# Mutants of a minibinder designed against a YCII-related domain-containing protein

The target is a YCII-related domain-containing protein from Sordariomycetes.

Target sequence: MADSAPQTEWLVVVPDFPNTIQKRLDIRPTHFANLEPVKSRLKFGGAILKDKPSDPADPKTFDFAGSSFIVLADSKQEVIEFLKKDVYVEAGVWDVANAQIYAMKTAFRVP

Starting binder sequence: DEEIIEFAKRFLEANRDLAKKGYSLKIRLRNAKSYRKDAEKDLKREPDQNSKEAKEERLLIKFYDLLIKELEELIKEQ

Structure prediction before any mutation:
Amino acid sequence: MADSAPQTEWLVVVPDFPNTIQKRLDIRPTHFANLEPVKSRLKFGGAILKDKPSDPADPKTFDFAGSSFIVLADSKQEVIEFLKKDVYVEAGVWDVANAQIYAMKTAFRVP
Amino acid sequence: DEEIIEFAKRFLEANRDLAKKGYSLKIRLRNAKSYRKDAEKDLKREPDQNSKEAKEERLLIKFYDLLIKELEELIKEQ
Repeated sequence: MADSAPQTEWLVVVPDFPNTIQKRLDIRPTHFANLEPVKSRLKFGGAILKDKPSDPADPKTFDFAGSSFIVLADSKQEVIEFLKKDVYVEAGVWDVANAQIYAMKTAFRVP
Repeated sequence: DEEIIEFAKRFLEANRDLAKKGYSLKIRLRNAKSYRKDAEKDLKREPDQNSKEAKEERLLIKFYDLLIKELEELIKEQ
């Protein structure tokens, strides 16, 4: 049989370096554009906030702390390589060395 | 083919914007090659080579080939 086994889902929590909120906002459109071709690997994605924002409709009120997502990969090393390719790494936003990466046994997902 | 052109425009603009902001074209090239390799792996994993998923991976590979060529030309101009 061809290699058609389902890939493992990996939960990722990657913290931002301190004092990078403006840099994150400046390059966020580029970050999203670079992710668009590879979104098929992502089951979930979003920003981590330090606390509930004062205005959920206004990203300027977001106190960003990092990013979280679930990515399909065959190994933890592949997840690390996926993280390292993001423009947020070159920009100095993501602290990949302190990322938390866990294999998941997903119980449910709402569409 | 219109979908490929629009997709390529957005992706190329994002990478050109990074270059204008002083980000490394060599890192962009390295990452584009890495993304292309990932797309090839995904295509080989598809059990049905005529599936929508396999066709999308082939389009993505073609897109990265064009991006790699453009980045190589920009680097030569530096």

All structures and effects described here are model-based predictions, and none has been tested by experiment.

## 1. L18→A

The L18→A mutant of the binder is predicted to gain affinity for the target. In helix 1, leucine lies against target T30 and V87, whereas alanine reaches only T30. Binder Y23 takes up the V87 contact, F11 meets target A33, and A14 trades packing against target T30 for a backbone hydrogen bond. The smaller side chain may let the helix settle closer. This mutant becomes the parent sequence.

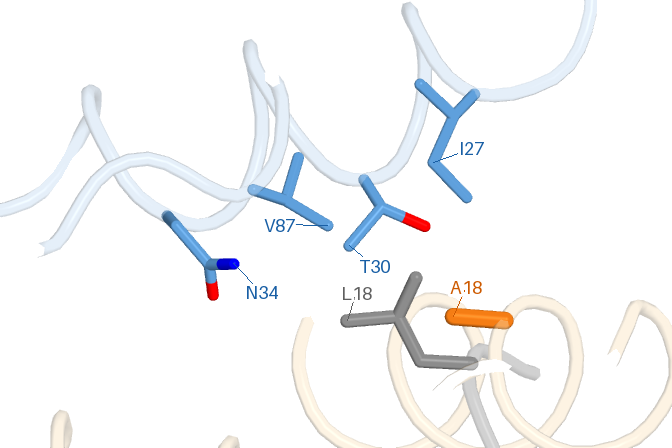
L18→A beside target I27, T30, N34 and V87, with the old side chain in gray, the new one in orange and target residues in blue. Throughout, dashed lines are the polar contacts of just the one model drawn; some don't hold up in repeat predictions, and the text doesn't count them.

## 2. K41→E and F63→I

Carrying K41→E and F63→I, the binder is expected to bind far more weakly than the parent sequence. Binder K41 in helix 2 forms a salt bridge with target E78, and F63 in helix 3 rests against target P37. The mutant cannot be placed reliably on the target. Charge repulsion from E78 and loss of the ring at P37 are both plausible causes, and neither mutation is kept.

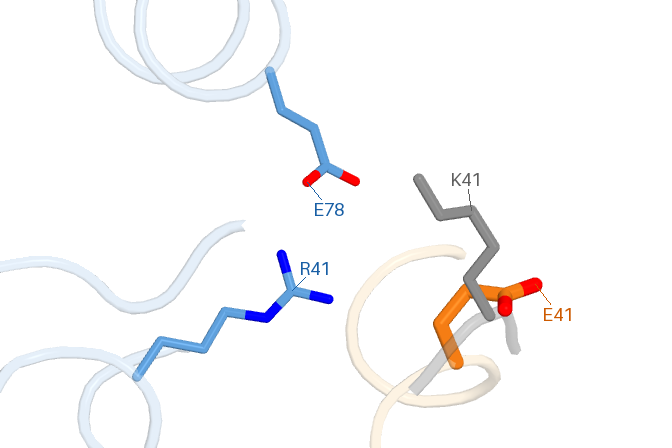
K41→E with target R41 and E78.

## 3. A14→R

Predicted binding by the A14→R mutant resembles that of the parent sequence. Arginine preserves this helix 1 position's backbone hydrogen bond to target T30 and adds contacts with target P29 and A33. It finds no charged partner, and the extra packing may only offset the cost of ordering a flexible side chain. Alanine is retained.

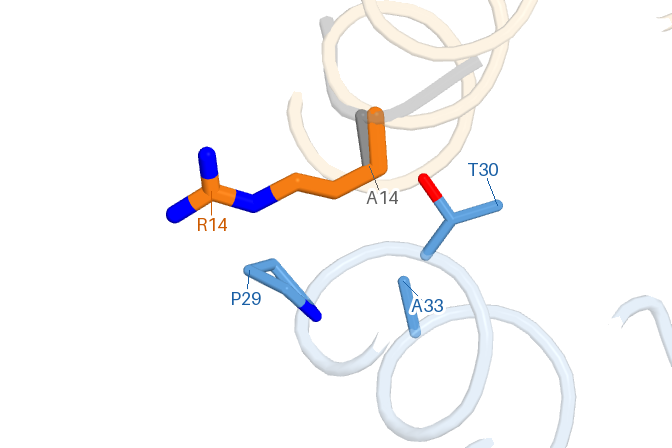
A14→R with target P29, T30 and A33.

## 4. A18→Y

The A18→Y mutant is predicted to lose affinity. Where alanine touches only target T30, tyrosine also lies against V87 and E90, hydrogen bonding to the backbone of the former and to the latter. Binder Y23, however, loses its contact with target V87. A bulky residue here seems to compete with Y23 for the same surface, so the parent sequence stands.

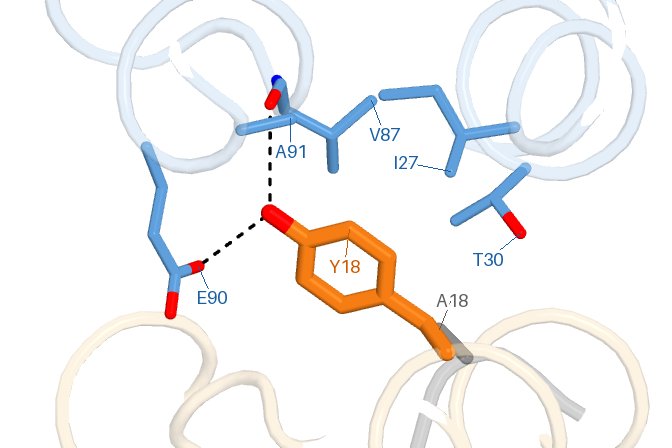
A18→Y with target I27, T30, V87, E90 and A91.

## 5. S34→T

With S34→T, the binder is modelled as weaker than the parent sequence. This helix 2 serine hydrogen bonds to target K85, while threonine merely rests against it. The salt bridge from binder D38 to K85 also disappears, as does the contact of binder I27 with target E90. The added methyl group may disturb the polar arrangement around the lysine, and serine stays.

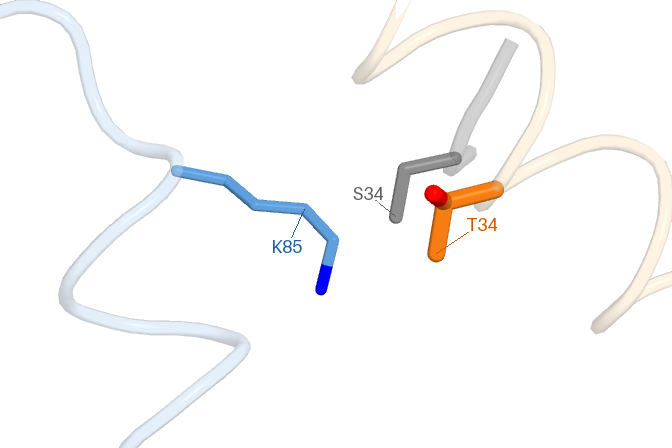
S34→T with target K85.

## 6. A32→F

Predicted binding by the A32→F mutant far surpasses that of the parent sequence. The helix 2 alanine makes no lasting target contact, but phenylalanine reaches target N34 and P37. Binder N15 gains a hydrogen bond to target N34, Y35 meets target F82, and F7 meets target A33. Binder F11 gives up target A33 and P37, and binder I27 leaves target E90. The ring probably fills an empty space over the nonpolar proline, and the mutant becomes the parent sequence.

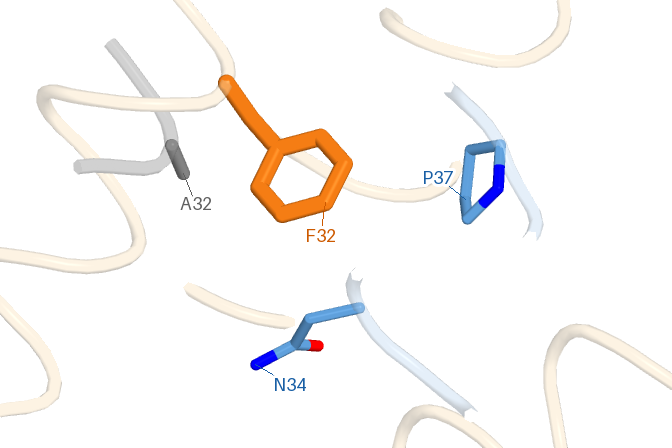
A32→F with target N34 and P37.

## 7. G22→Y and Y23→W

The G22→Y, Y23→W mutant is expected to lose much of its affinity. In the loop after helix 1, G22 only grazes target E90, and Y23 covers target I27, V87, E90 and A91. The new tyrosine contacts target K23, D26, I27 and A91, with a hydrogen bond to D26, while tryptophan adds target T30 to its predecessor's partners.

Yet binder F7 loses target A33 and P37, and A14 loses its bond to target T30. The bulkier loop may displace helix 1, or the turn may need glycine's flexibility. The two effects cannot be separated, and both mutations are dropped.

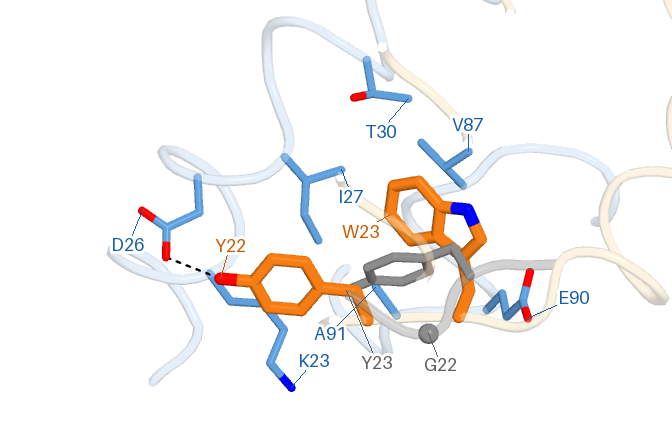
G22→Y and Y23→W with target K23, D26, I27, T30, V87, E90 and A91.

## 8. N15→D

Carrying N15→D, the binder is predicted to be much weaker than the parent sequence. Binder N15 in helix 1 hydrogen bonds to target N34, and with aspartate no dependable binding geometry emerges. The two side chains are similar in shape, which suggests that the site needs the amide's hydrogen bond donor or tolerates a negative charge poorly. Asparagine is retained.

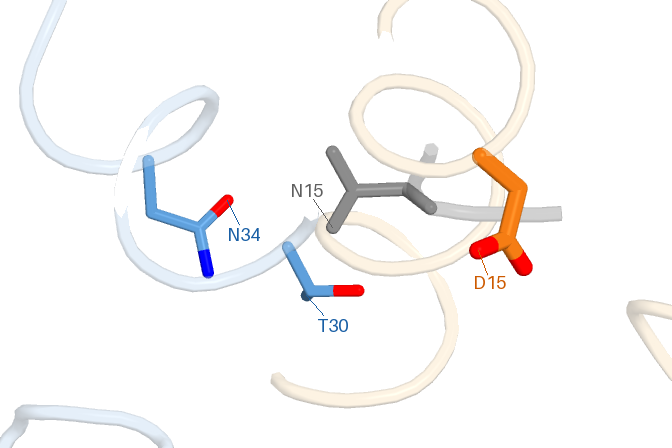
N15→D with target T30 and N34.

## 9. N31→D and D38→N

Computed binding by the N31→D, D38→N mutant falls far behind that of the parent sequence. In helix 2, N31 lies against target K85 and hydrogen bonds to its backbone, while D38 forms a salt bridge with target R41. The mutant's position on the target is uncertain. Aspartate cannot donate a hydrogen bond as N31 can, and asparagine lacks the charge to pair with R41. Either loss could matter, and neither mutation is kept.

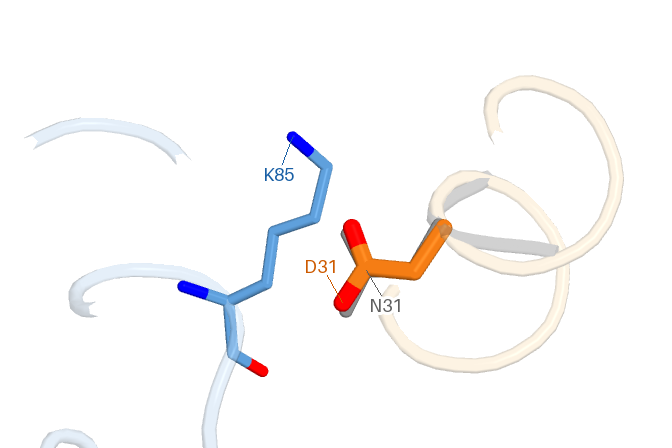
N31→D near target K85, with the mutant superimposed on the pose of the parent sequence.

## 10. A39→L

The A39→L mutant is predicted to suffer a large loss of affinity. Alanine at this helix 2 position has no persistent target contact, and leucine only brushes target P37. Although binder S34 regains target K85, F32 loses both target N34 and P37, and F7 loses target A33. Leucine may shift the interface enough to unseat F32 while offering little itself. The parent sequence is unchanged.

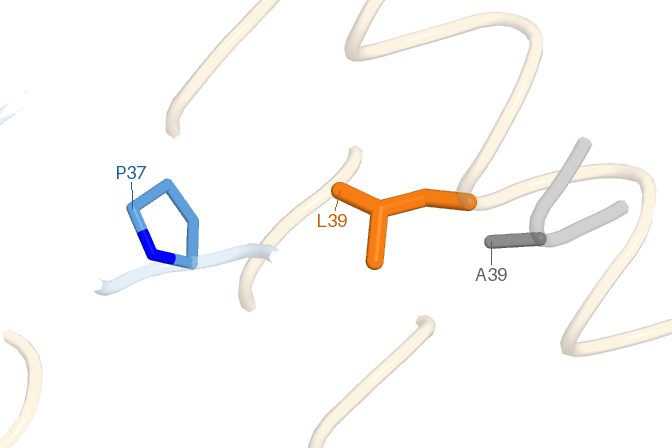
A39→L with target P37.

## 11. A18→L

With A18→L, which restores the starting residue, the binder is expected to be far weaker than the parent sequence. Alanine sits against target T30, whereas the leucine mutant yields no trustworthy model of the complex. Leucine is accommodated in the starting design, so the interface containing F32 may be less forgiving of bulk here. Alanine, favored over both leucine and tyrosine, remains.

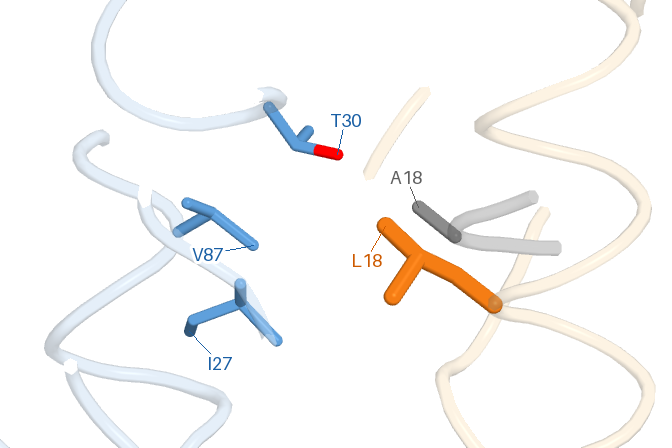
A18→L with target I27, T30 and V87.

## 12. Y35→V

Predicted binding by the Y35→V mutant trails that of the parent sequence by a wide margin. From helix 2, the tyrosine spans target V38, F82 and K85, and without it the binder cannot be positioned with confidence. Valine is probably too short to cover this patch, and its β-branching is less suited to a helix. The mutation is discarded.

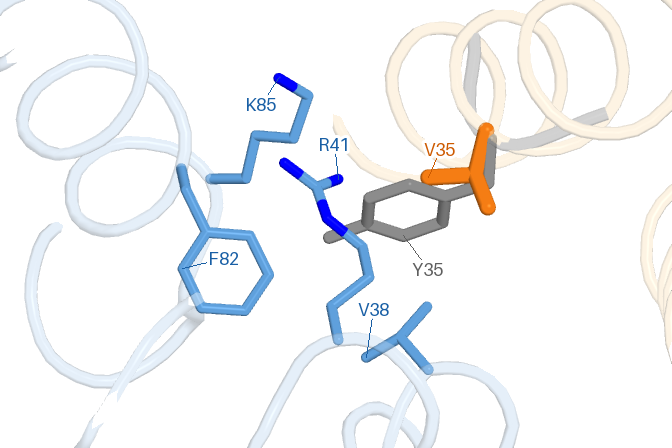
Y35→V near target V38, R41, F82 and K85, with the mutant superimposed on the pose of the parent sequence.

## 13. N31→S and R45→M

The N31→S, R45→M mutant is predicted to lose affinity sharply, and it has no well-defined placement on the target. In the parent sequence, N31 contacts target K85 and bonds to its backbone, while R45, further along helix 2, only skims target S4. Serine may be too short to make that bond. Both mutants that replace N31 fare badly, although each carries a second mutation that could contribute. The pair is not carried forward.

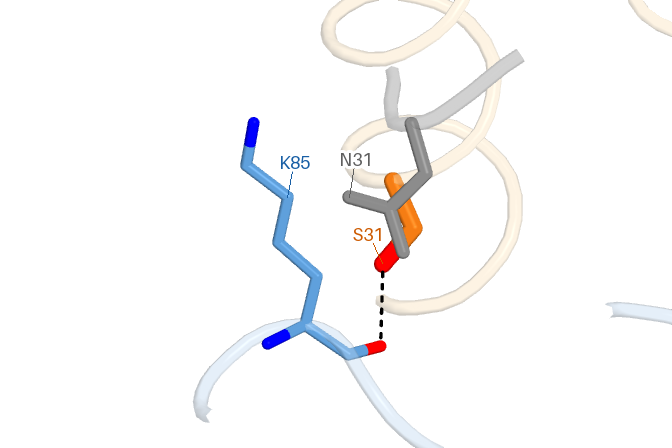
N31→S with target K85.

## 14. F32→K and Y64→L

Carrying F32→K and Y64→L, the binder is modelled as weaker than the parent sequence. Lysine keeps phenylalanine's contacts with target N34 and P37 and adds hydrogen bonds to N34, including its backbone. In helix 3, Y64 lies against target P37 and V38 and hydrogen bonds to the P37 backbone, but leucine preserves only the P37 packing. Binder F7 also loses target P37, and Y35 loses target F82. The new polar bonds apparently do not compensate for removing two rings, and both aromatic residues stay.

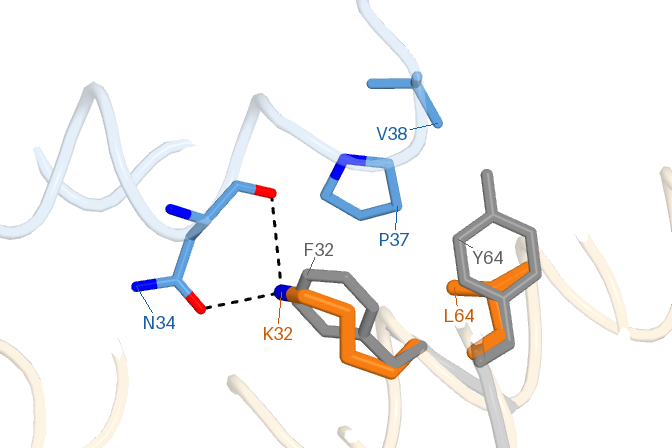
F32→K and Y64→L with target N34, P37 and V38.

## 15. F7→R and L60→N

Computed binding by the F7→R, L60→N mutant exceeds that of the parent sequence. In helix 1, F7 lies against target A33, E36 and P37, while arginine contacts only E36 and forms a salt bridge with it. In helix 3, L60 lightly touches target P37 and S40, and asparagine just reaches S40. The charge pair is the more evident explanation, though neither mutation is examined alone. Both enter the parent sequence.

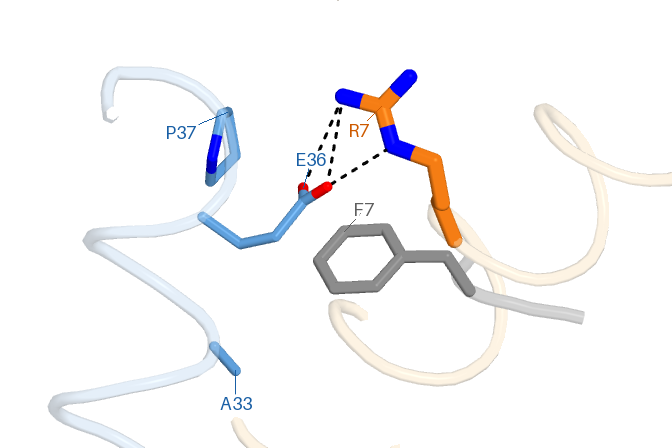
F7→R with target A33, E36 and P37.

## 16. F11→L

The F11→L mutant is expected to lose affinity. This helix 1 phenylalanine rests against target N34, whereas leucine contacts target A33 and P37. Binder R45 and N60 gain contacts with target Q7 and the P37 backbone, respectively, but R7 no longer packs against target E36, F32 leaves target P37, and Y35 leaves target F82. The phenyl ring may help hold its neighbors in position, and it is retained.

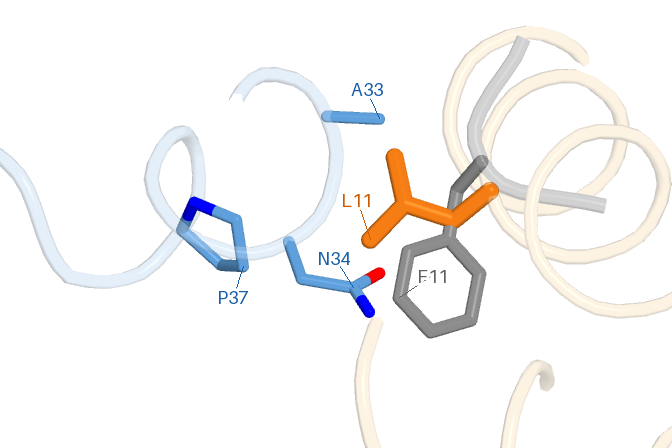
F11→L with target A33, N34 and P37.

## 17. Y35→L

With Y35→L, the binder is predicted to be far weaker than the parent sequence. Leucine keeps tyrosine's contacts with target F82 and K85 but misses V38. New polar links join binder S34 and D38 to target K85, and E57 to target S40. Meanwhile, F32 loses target P37, Y64 loses its bond to the P37 backbone, and R7 loses its packing against target E36. Together with the valine result, this suggests that the site needs tyrosine's reach and flat ring, so Y35 stays.

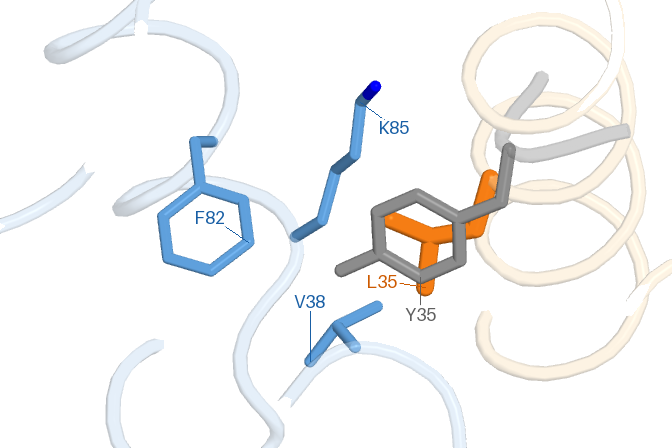
Y35→L with target V38, F82 and K85.

## 18. F11→H

Predicted binding by the F11→H mutant is far below that of the parent sequence. Histidine gives up phenylalanine's contact with target N34, lies against target E36 and P37, and hydrogen bonds to E36 and the A33 backbone. Binder R7 loses its packing against E36, A14 its bond to target T30, and F32 its contact with N34. As with leucine, the replacement leaves N34 and disturbs its neighbors, suggesting that a large nonpolar ring fits best. The mutation is dropped.

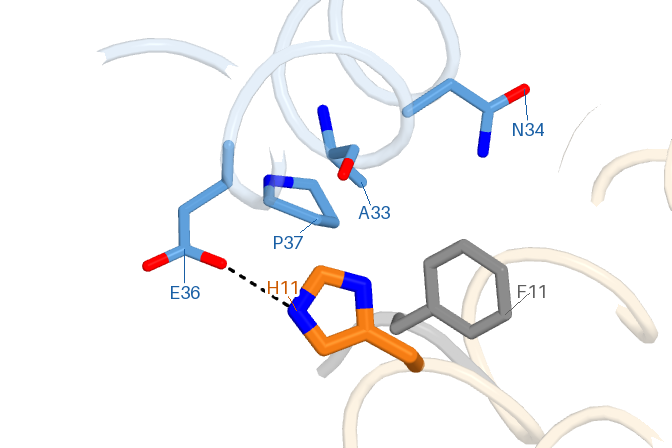
F11→H with target A33, N34, E36 and P37.

## 19. F32→S and A39→Y

The F32→S, A39→Y mutant is predicted to lose affinity. Serine makes no sustained target contact, forfeiting phenylalanine's hold on target N34 and P37. Tyrosine, unlike alanine, reaches the target and hydrogen bonds to S40 and the P37 backbone. Binder Y64 loses its own bond to that backbone and its contact with target V38, while R7 trades its salt bridge with target E36 for contact with P37. Y39 may therefore displace existing interactions, although its effect cannot be separated from the loss of F32. Neither mutation is kept.

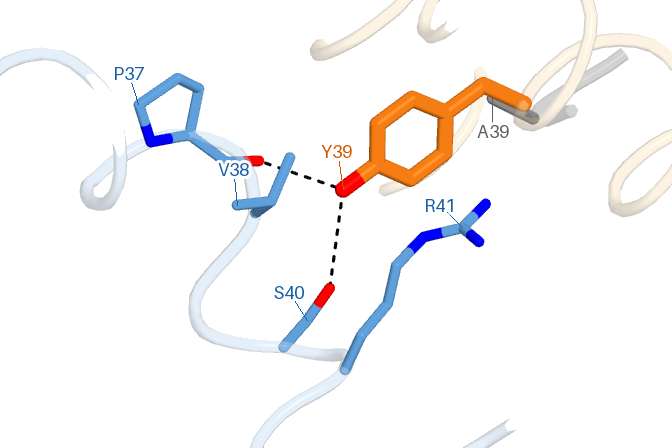
A39→Y with target P37, V38, S40 and R41.

## Final design and target preferences

The best design is mutant 15, which carries F7→R, L18→A, A32→F and L60→N. Its interface is modelled with confidence, and it is predicted to bind far more strongly than the starting design.

Final binder sequence: DEEIIERAKRFLEANRDAAKKGYSLKIRLRNFKSYRKDAEKDLKREPDQNSKEAKEERLNIKFYDLLIKELEELIKEQ

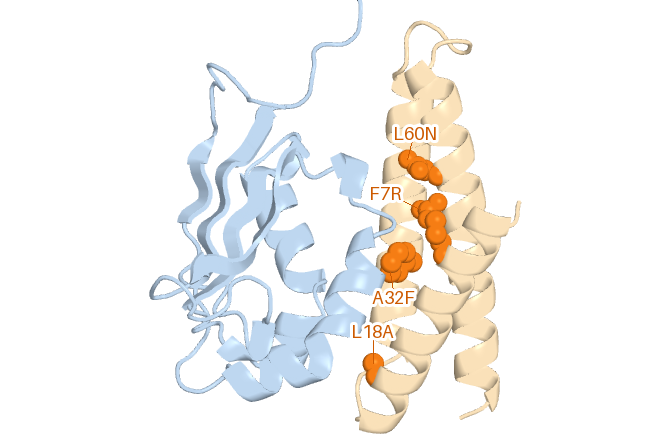
The whole final complex, with the target in pale blue, the binder in pale orange and side chains that differ from the start as orange spheres.

The predictions favor aromatic side chains over the target surface formed by N34, P37, V38 and F82. Binder F11, F32 and Y35 have the most direct support, with F63 and Y64 also covering P37. On a second patch, binder Y23 lies across target I27, V87, E90 and A91, and a small residue at position 18 appears to leave it room.

Among polar contacts, the predictions favor a neutral amide at binder position 15, facing target N34, and probably another at 31 for the backbone of target K85. Serine is preferred to threonine at 34. Arginine at 7 suits target E36, though it is assessed only alongside N60. Binder K21, R28 and R45 pair with target D26, E90 and D74 in the final model, but their individual contributions are unknown. Position 14 accepts either alanine or arginine.

The predictions disfavor bulk at binder positions 18 and 39, a jointly enlarged loop at 22 and 23, a negative charge at 15, and smaller replacements for the rings at 11, 32 and 35. Added contacts tend not to help when they displace those that neighboring residues already make.